Antibody design against an SCP2 domain-containing protein

The starting design is an antibody Fv that rests its three heavy-chain (HC) CDR loops and its first light-chain (LC) CDR loop against an SCP2 domain-containing protein from Actinomycetota. All structures here are modelled, and every verdict on binding is a prediction drawn from them rather than a measurement.

Target sequence: MANFLTDEWFDAMIERAAGTIASPVITMTLQQTVTTDSTVVWHTIIAGGTVQIVRGEAATADVRLVTNLATAKGINDGTVSAQRAFLDGELQIGGDLNALMAAREALAGLTLFTP

Starting design: VH: QVQLVQSGAEMKKPGSSVKVSCKASGGTLSYYAVDWVRQAPGQGLEWMGGIFVFFGAAKYAEKFQGRLTITADRATNTAYMELSSLRFEDTAIYYCARGVSKFYPNSAMAYWGQGTLVTVSS VL: DIVMTQSPLSLPVTPGEPASISCRSNQSLKGFDGRNYLNWYLQRPGQSPQVLIYFASRRFPGVPDRFSGSGSGTDFTLKISRVEAEDVGVYYCMQSPQYPRTFGPGTKVDIK

Numbering is sequential along each chain. In CDR-H2, HC Phe52, Phe54 and Phe55 cover a hydrophobic patch formed by target Phe86, Leu97, Met101 and Phe113, while HC Lys59 reaches target Leu87 and Asp88. HC Tyr31 lies along target Asp96 to Asn98, and HC Lys102 and Phe103 meet target Gly95. LC Phe32 and Tyr37 gather around target Gln92. This design is the first running best.

1. Q: What does HC F103N do in CDR-H3? A: It is predicted to diminish binding greatly. Phe103 lies against target Arg64, Gly94 and Gly95, and with asparagine the antibody cannot be placed reliably. Glycines leave the backbone exposed, and a flat ring probably covers it better than a small amide.

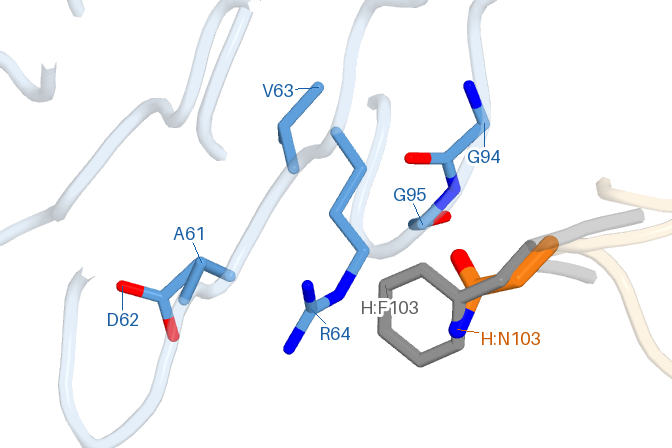
HC F103N is overlaid on the earlier pose, with the old side chain in gray, the new one in orange, and target residues including Arg64, Gly94 and Gly95 in blue. The close-ups each come from a single predicted structure, whose polar contacts are dashed; some don't hold up in repeat predictions, and the text doesn't count them.

2. Q: How does HC F55A fare in CDR-H2? A: It underperforms badly in silico. Phe55 touches target Phe86, Leu97 and Phe113, whereas the alanine design has no dependable pose. A methyl group likely leaves too much of this greasy patch uncovered.

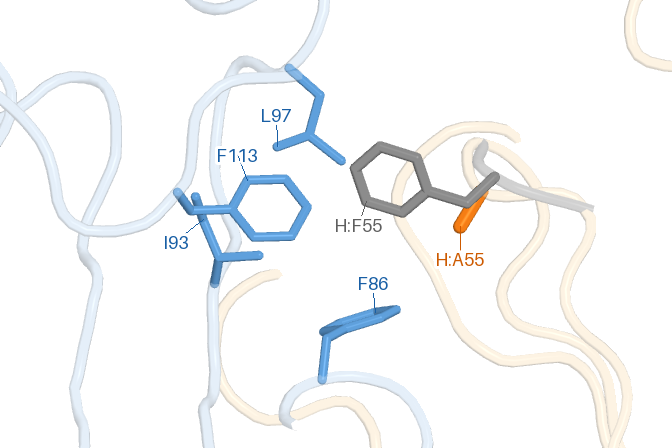
HC F55A is overlaid on the earlier pose near target Phe86, Leu97 and Phe113.

3. Q: What about the neighbouring replacement, HC F54W? A: It is computed to be strongly unfavorable. Phe54 fits against target Leu97, Asn98 and Met101, but with tryptophan the binding mode becomes uncertain. The larger ring may not fit the same space.

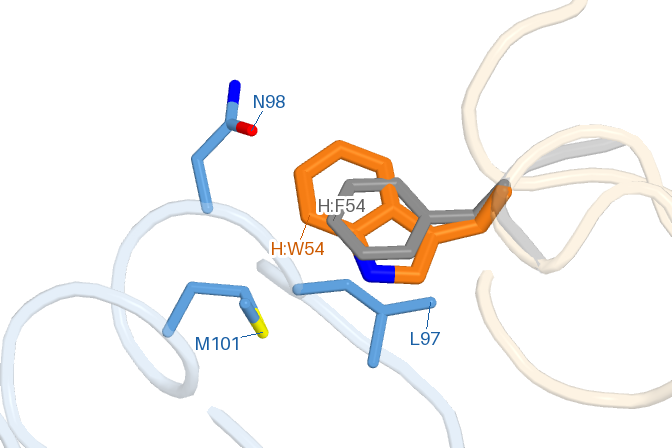
HC F54W is overlaid on the earlier pose near target Leu97, Asn98 and Met101.

4. Q: How does HC F103H compare with the running best? A: It comes out far behind in the prediction, and no convincing complex emerges. Histidine keeps a ring, but a smaller, more polar one that seems a poor substitute against target Arg64, Gly94 and Gly95.

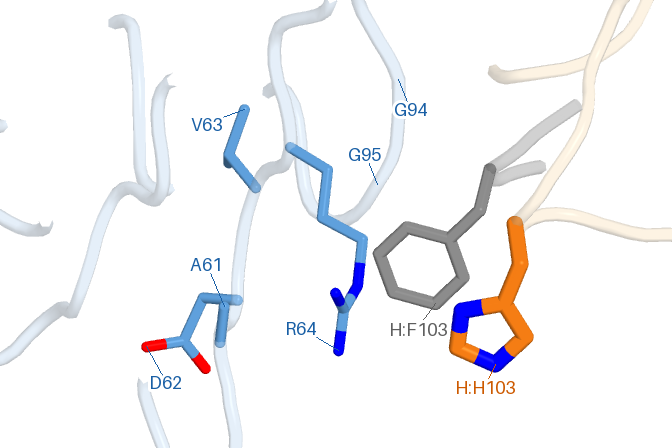
HC F103H is overlaid on the earlier pose near target Arg64, Gly94 and Gly95.

5. Q: What happens with LC G31R in CDR-L1 and LC Y99H in CDR-L3? A: The pair is predicted to boost binding and joins the running best. Gly31 has no lasting contact, but Arg31 is long enough to hydrogen-bond to the backbone of target Gly89. Neither side chain at LC position 99 engages the target steadily. HC Phe103 trades target Gly94 for Asp62 and Val63, and HC Lys59 loses its salt bridge to target Asp88. The new hydrogen bond may contribute, though neither replacement is tested alone.

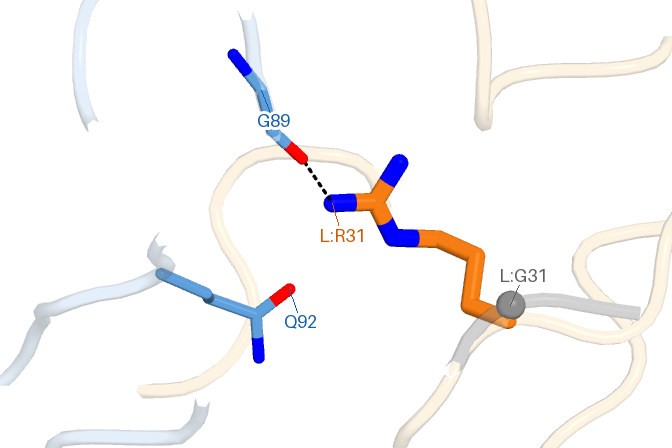
LC G31R is shown with target Gly89 and Gln92.

6. Q: What follows from HC Y31R in CDR-H1 together with HC F55H? A: They are expected to hurt severely. Tyr31 hydrogen-bonds to target Asp96 and Asn98, and Phe55 sits on the hydrophobic patch, while the new design finds no reliable placement. More polar side chains may suit target Leu97 poorly, as both original rings touch it.

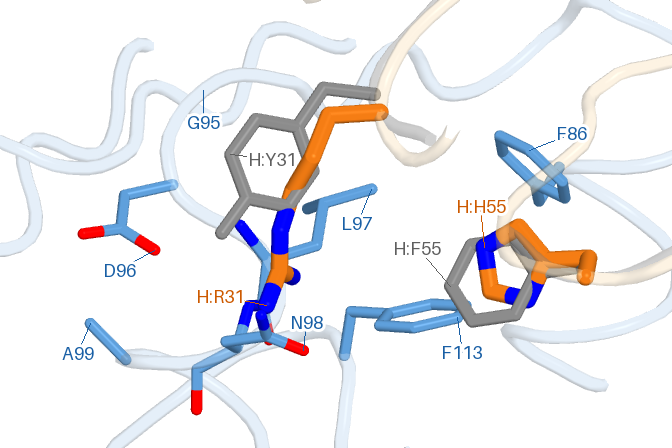
HC Y31R and F55H are overlaid on the earlier pose near target Phe86, Asp96, Leu97, Asn98 and Phe113.

7. Q: How do HC Y104F and P105V perform in CDR-H3? A: They underperform by a wide margin in silico. The old residues only graze the target, whereas Phe104 meets target Gln92 and Val105 meets target Phe86 and Leu87. However, the antibody shifts, and HC Tyr31 loses its hold on target Asp96 and Asn98. The local gains may not repay the rearrangement.

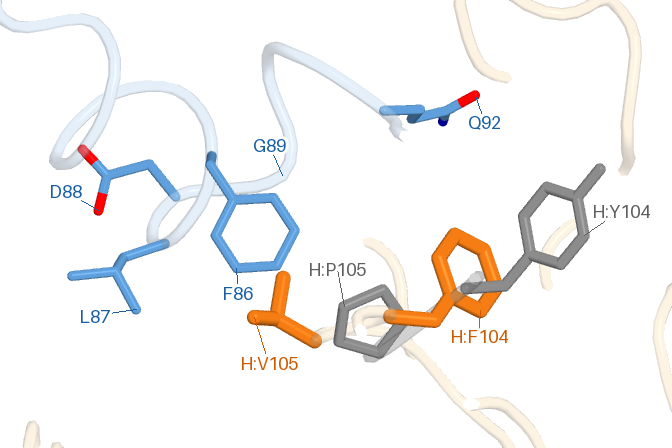
HC Y104F and P105V are shown near target Phe86, Leu87 and Gln92, with the old binder overlaid on the new pose.

8. Q: What is the effect of HC Y31N with LC Y37L? A: The combination is computed to be highly unfavorable. Asn31 merely brushes target Leu97, giving up tyrosine's hydrogen bonds to target Asp96 and Asn98, and Leu37 loses a faint contact with target Gln92. HC Phe55 also leaves target Leu97. The shorter side chains probably lack the reach, although their effects cannot be separated.

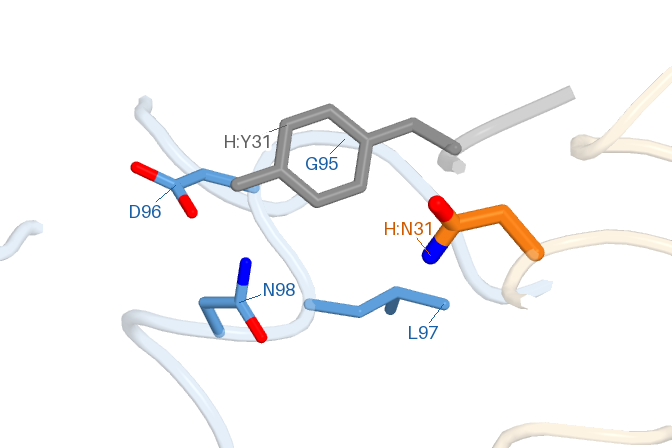
HC Y31N is shown with target Asp96, Leu97 and Asn98.

9. Q: And LC Y37S alone, in CDR-L1? A: It is predicted to diminish binding. Tyr37 only skims target Gln92, and serine makes no stable contact. CDR-H3 gains contacts with that glutamine, but LC Phe32 leaves it, and LC Arg31 loses its bond to target Gly89. The tyrosine may help position its own loop.

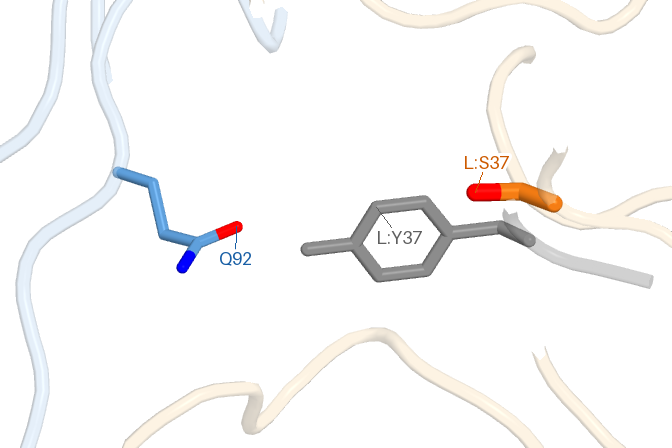
LC Y37S is shown with target Gln92.

10. Q: Where does HC Y104N land? A: It comes out ahead in the prediction and is carried forward. Tyr104 lightly touches target Arg64 and Gln92, while asparagine has no persistent partner. The antibody repositions, bringing HC Phe55 onto target Pro115 and HC Ala57 and Lys59 onto target Leu87, as HC Tyr31 leaves target Asp96 and Asn98. Removing a bulky, little-used ring may let CDR-H2 settle more closely.

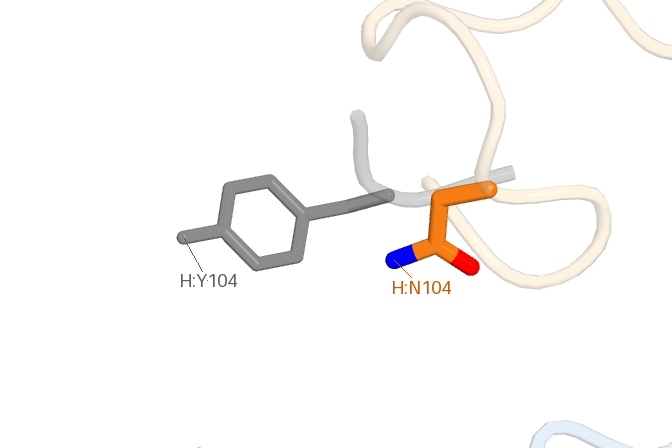
HC Y104N is shown with the old binder overlaid on the new pose and no target residue near enough to draw.

11. Q: What do HC F54W and N106Y do together? A: They are expected to hurt considerably. In CDR-H3, Tyr106 keeps asparagine's hydrogen bond to the backbone of target Leu87 and adds contacts with target Asp88 and Gly89. Trp54, however, retains only target Met101, losing Leu97 and Asn98, and HC Phe103 leaves target Gly94 and Gly95. Design 3 makes tryptophan the likely culprit, but tyrosine's own effect is unknown.

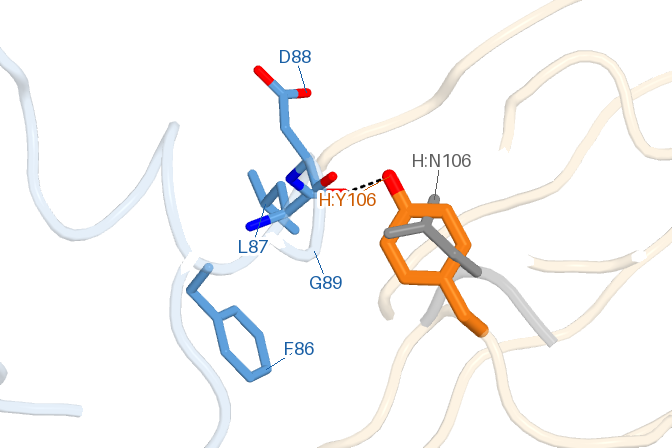
HC N106Y is shown with target Leu87, Asp88 and Gly89.

12. Q: How does HC A57L fare in CDR-H2? A: It outperforms the running best in silico and takes its place. Like alanine, leucine touches target Gln83 and Leu87, and HC Phe55 now also reaches target Leu100. The larger aliphatic side chain plausibly fills out the edge of the hydrophobic patch.

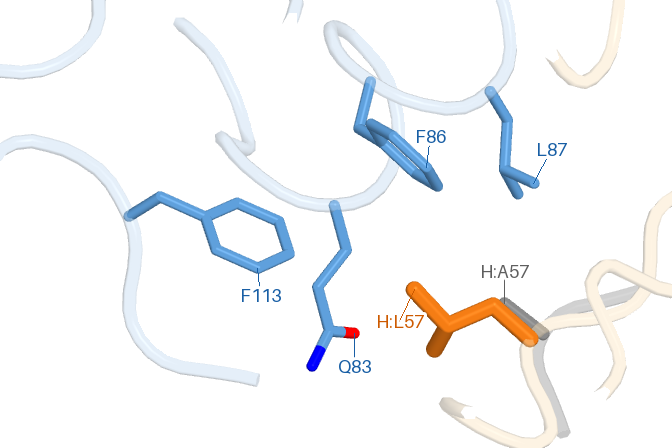
HC A57L is shown with target Gln83, Phe86, Leu87 and Phe113.

13. Q: What comes of HC F55H with LC Y37V? A: This design falls far behind in the prediction. Phe55 spans target Phe86, Leu97, Leu100, Met101, Phe113 and Pro115, whereas histidine meets only Gln83 and Phe113. Val37 loses tyrosine's light touch on target Gln92. The pose moves, taking HC Phe52 off target Phe86 and HC Phe54 off target Leu97, which suggests that the whole aromatic cluster is disturbed.

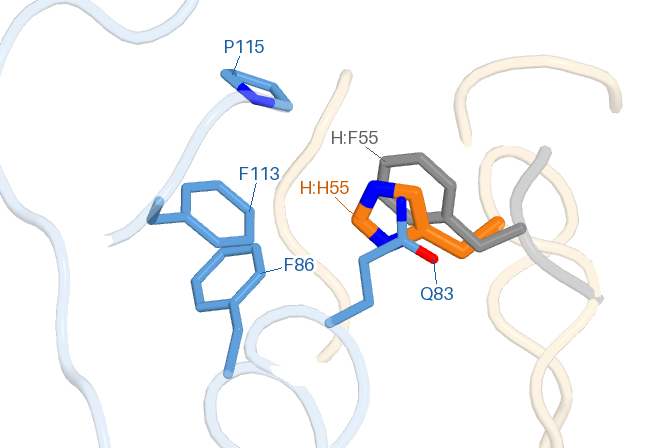
HC F55H is shown near target Gln83, Phe86, Phe113 and Pro115, with the old binder overlaid on the new pose.

14. Q: What does adding a hydroxyl through HC F55Y do? A: It is predicted to diminish binding sharply, and no trustworthy pose remains. The target side chains around Phe55 are nonpolar, so the hydroxyl would probably be crowded or buried without a partner.

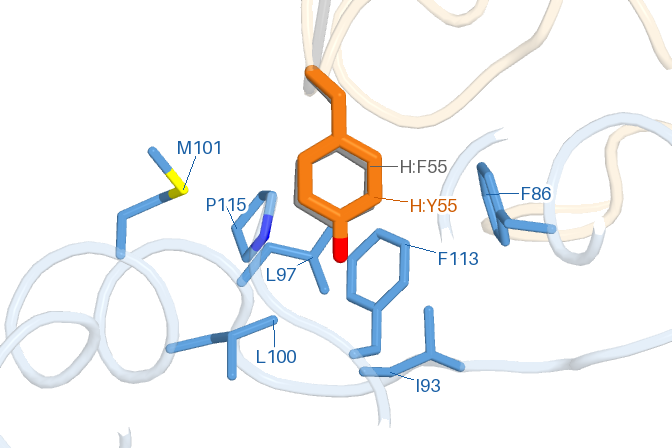
HC F55Y is overlaid on the earlier pose near target Phe86, Leu97, Leu100, Met101 and Phe113.

15. Q: How about LC P97Y in CDR-L3? A: It is computed to be unfavorable. Both proline and tyrosine only graze target Asp88. LC Arg31 gains hydrogen bonds to the target backbone, but HC Lys59 loses its own to target Leu87 and approaches the like-charged target Arg84. HC Phe55 also slips off target Leu100, so the cost may be indirect.

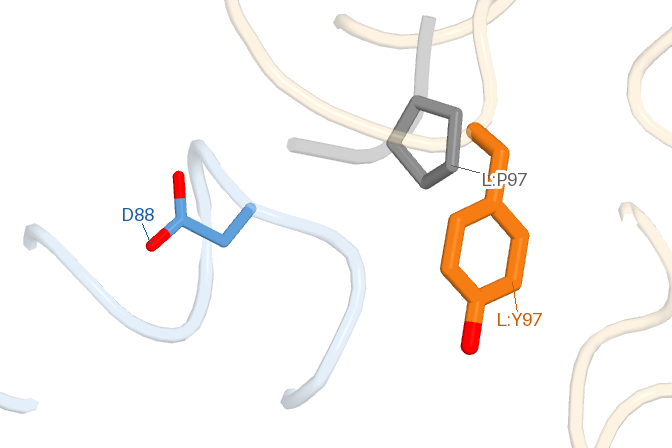
LC P97Y is shown with target Asp88.

16. Q: What happens when HC F103D introduces a charge? A: The design underperforms in silico. Phe103 now covers target Gly94, Gly95 and Leu97, whereas aspartate touches Ile93 and Gly94 and forms a backbone-to-backbone hydrogen bond with Ile93. Other hydrogen bonds appear, but HC Phe55 loses target Leu100. The polar gains apparently do not offset the lost nonpolar contact.

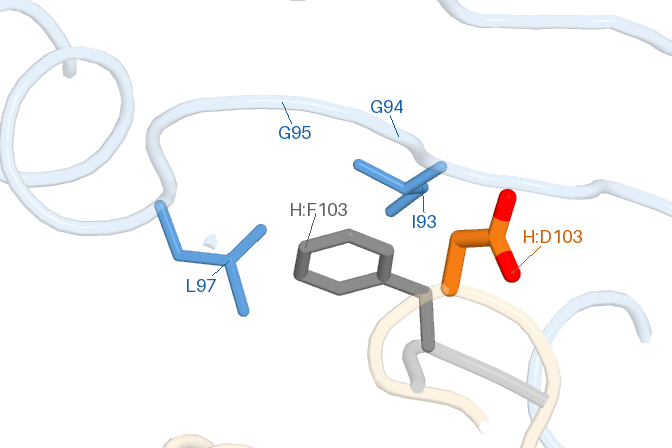
HC F103D is shown with target Ile93, Gly94, Gly95 and Leu97.

17. Q: What does HC F54Y do? A: It is expected to hurt greatly. Tyrosine keeps phenylalanine's contacts with target Leu97, Asn98 and Met101 and adds hydrogen bonding to Asn98, while HC Phe55 loses target Leu100. These contacts do not explain so large a drop.

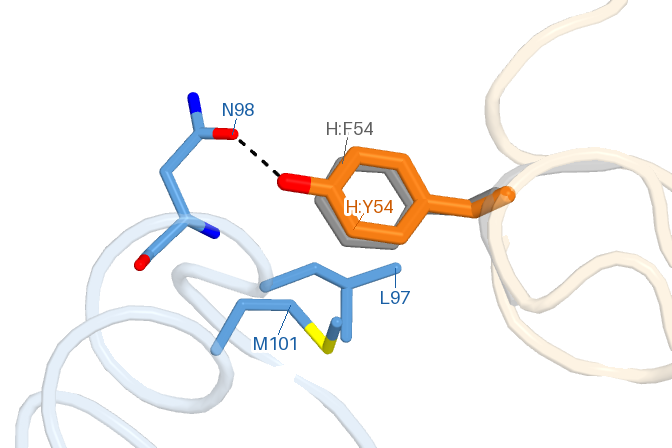
HC F54Y is shown with target Leu97, Asn98 and Met101.

The overall best is design 12, which carries LC G31R, LC Y99H, HC Y104N and HC A57L. It comes out far ahead of the start in the prediction, with a confidently modelled interface.

Final design: VH: QVQLVQSGAEMKKPGSSVKVSCKASGGTLSYYAVDWVRQAPGQGLEWMGGIFVFFGLAKYAEKFQGRLTITADRATNTAYMELSSLRFEDTAIYYCARGVSKFNPNSAMAYWGQGTLVTVSS VL: DIVMTQSPLSLPVTPGEPASISCRSNQSLKRFDGRNYLNWYLQRPGQSPQVLIYFASRRFPGVPDRFSGSGSGTDFTLKISRVEAEDVGVYYCMQSPQHPRTFGPGTKVDIK

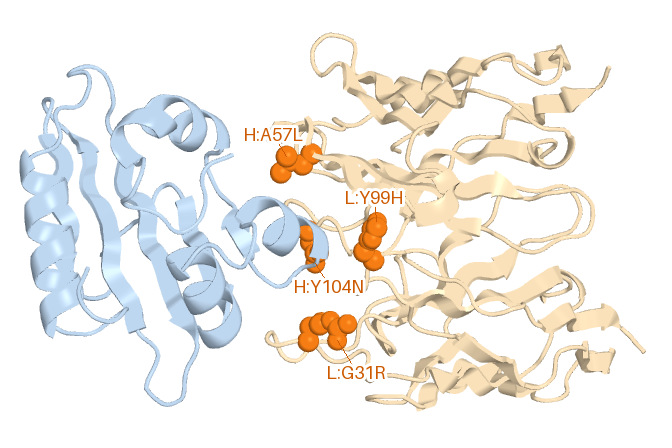
The final complex is shown with the target in pale blue, the binder in pale orange, and the side chains that differ from the start as orange spheres.

For this target, the predictions favor a hydrophobic CDR-H2. HC Phe52, Phe54 and Phe55 cover the patch around target Phe86, Leu97, Met101 and Phe113, with leucine at HC position 57 against target Gln83 and Leu87. In CDR-H3 they favor phenylalanine at position 103, over target Gly94 and Gly95, and the smaller asparagine over tyrosine at 104. HC Tyr31 adds a ring beside target Leu97, as LC Phe32 does beside target Val66 to Asn68.

Polar side chains serve around this core. HC Lys59 and Asn106 hydrogen-bond to the backbone of target Leu87, LC Arg31 forms a salt bridge with target Glu90, and LC Asp33 hydrogen-bonds to target Gln92.

The predictions disfavor a larger or hydroxyl-bearing ring at HC position 54, smaller or more polar side chains at HC positions 55 and 103, and trimming LC Tyr37 to serine. Extra hydrogen bonds do not improve predicted binding in designs that give up part of the phenylalanines' fit on the hydrophobic patch.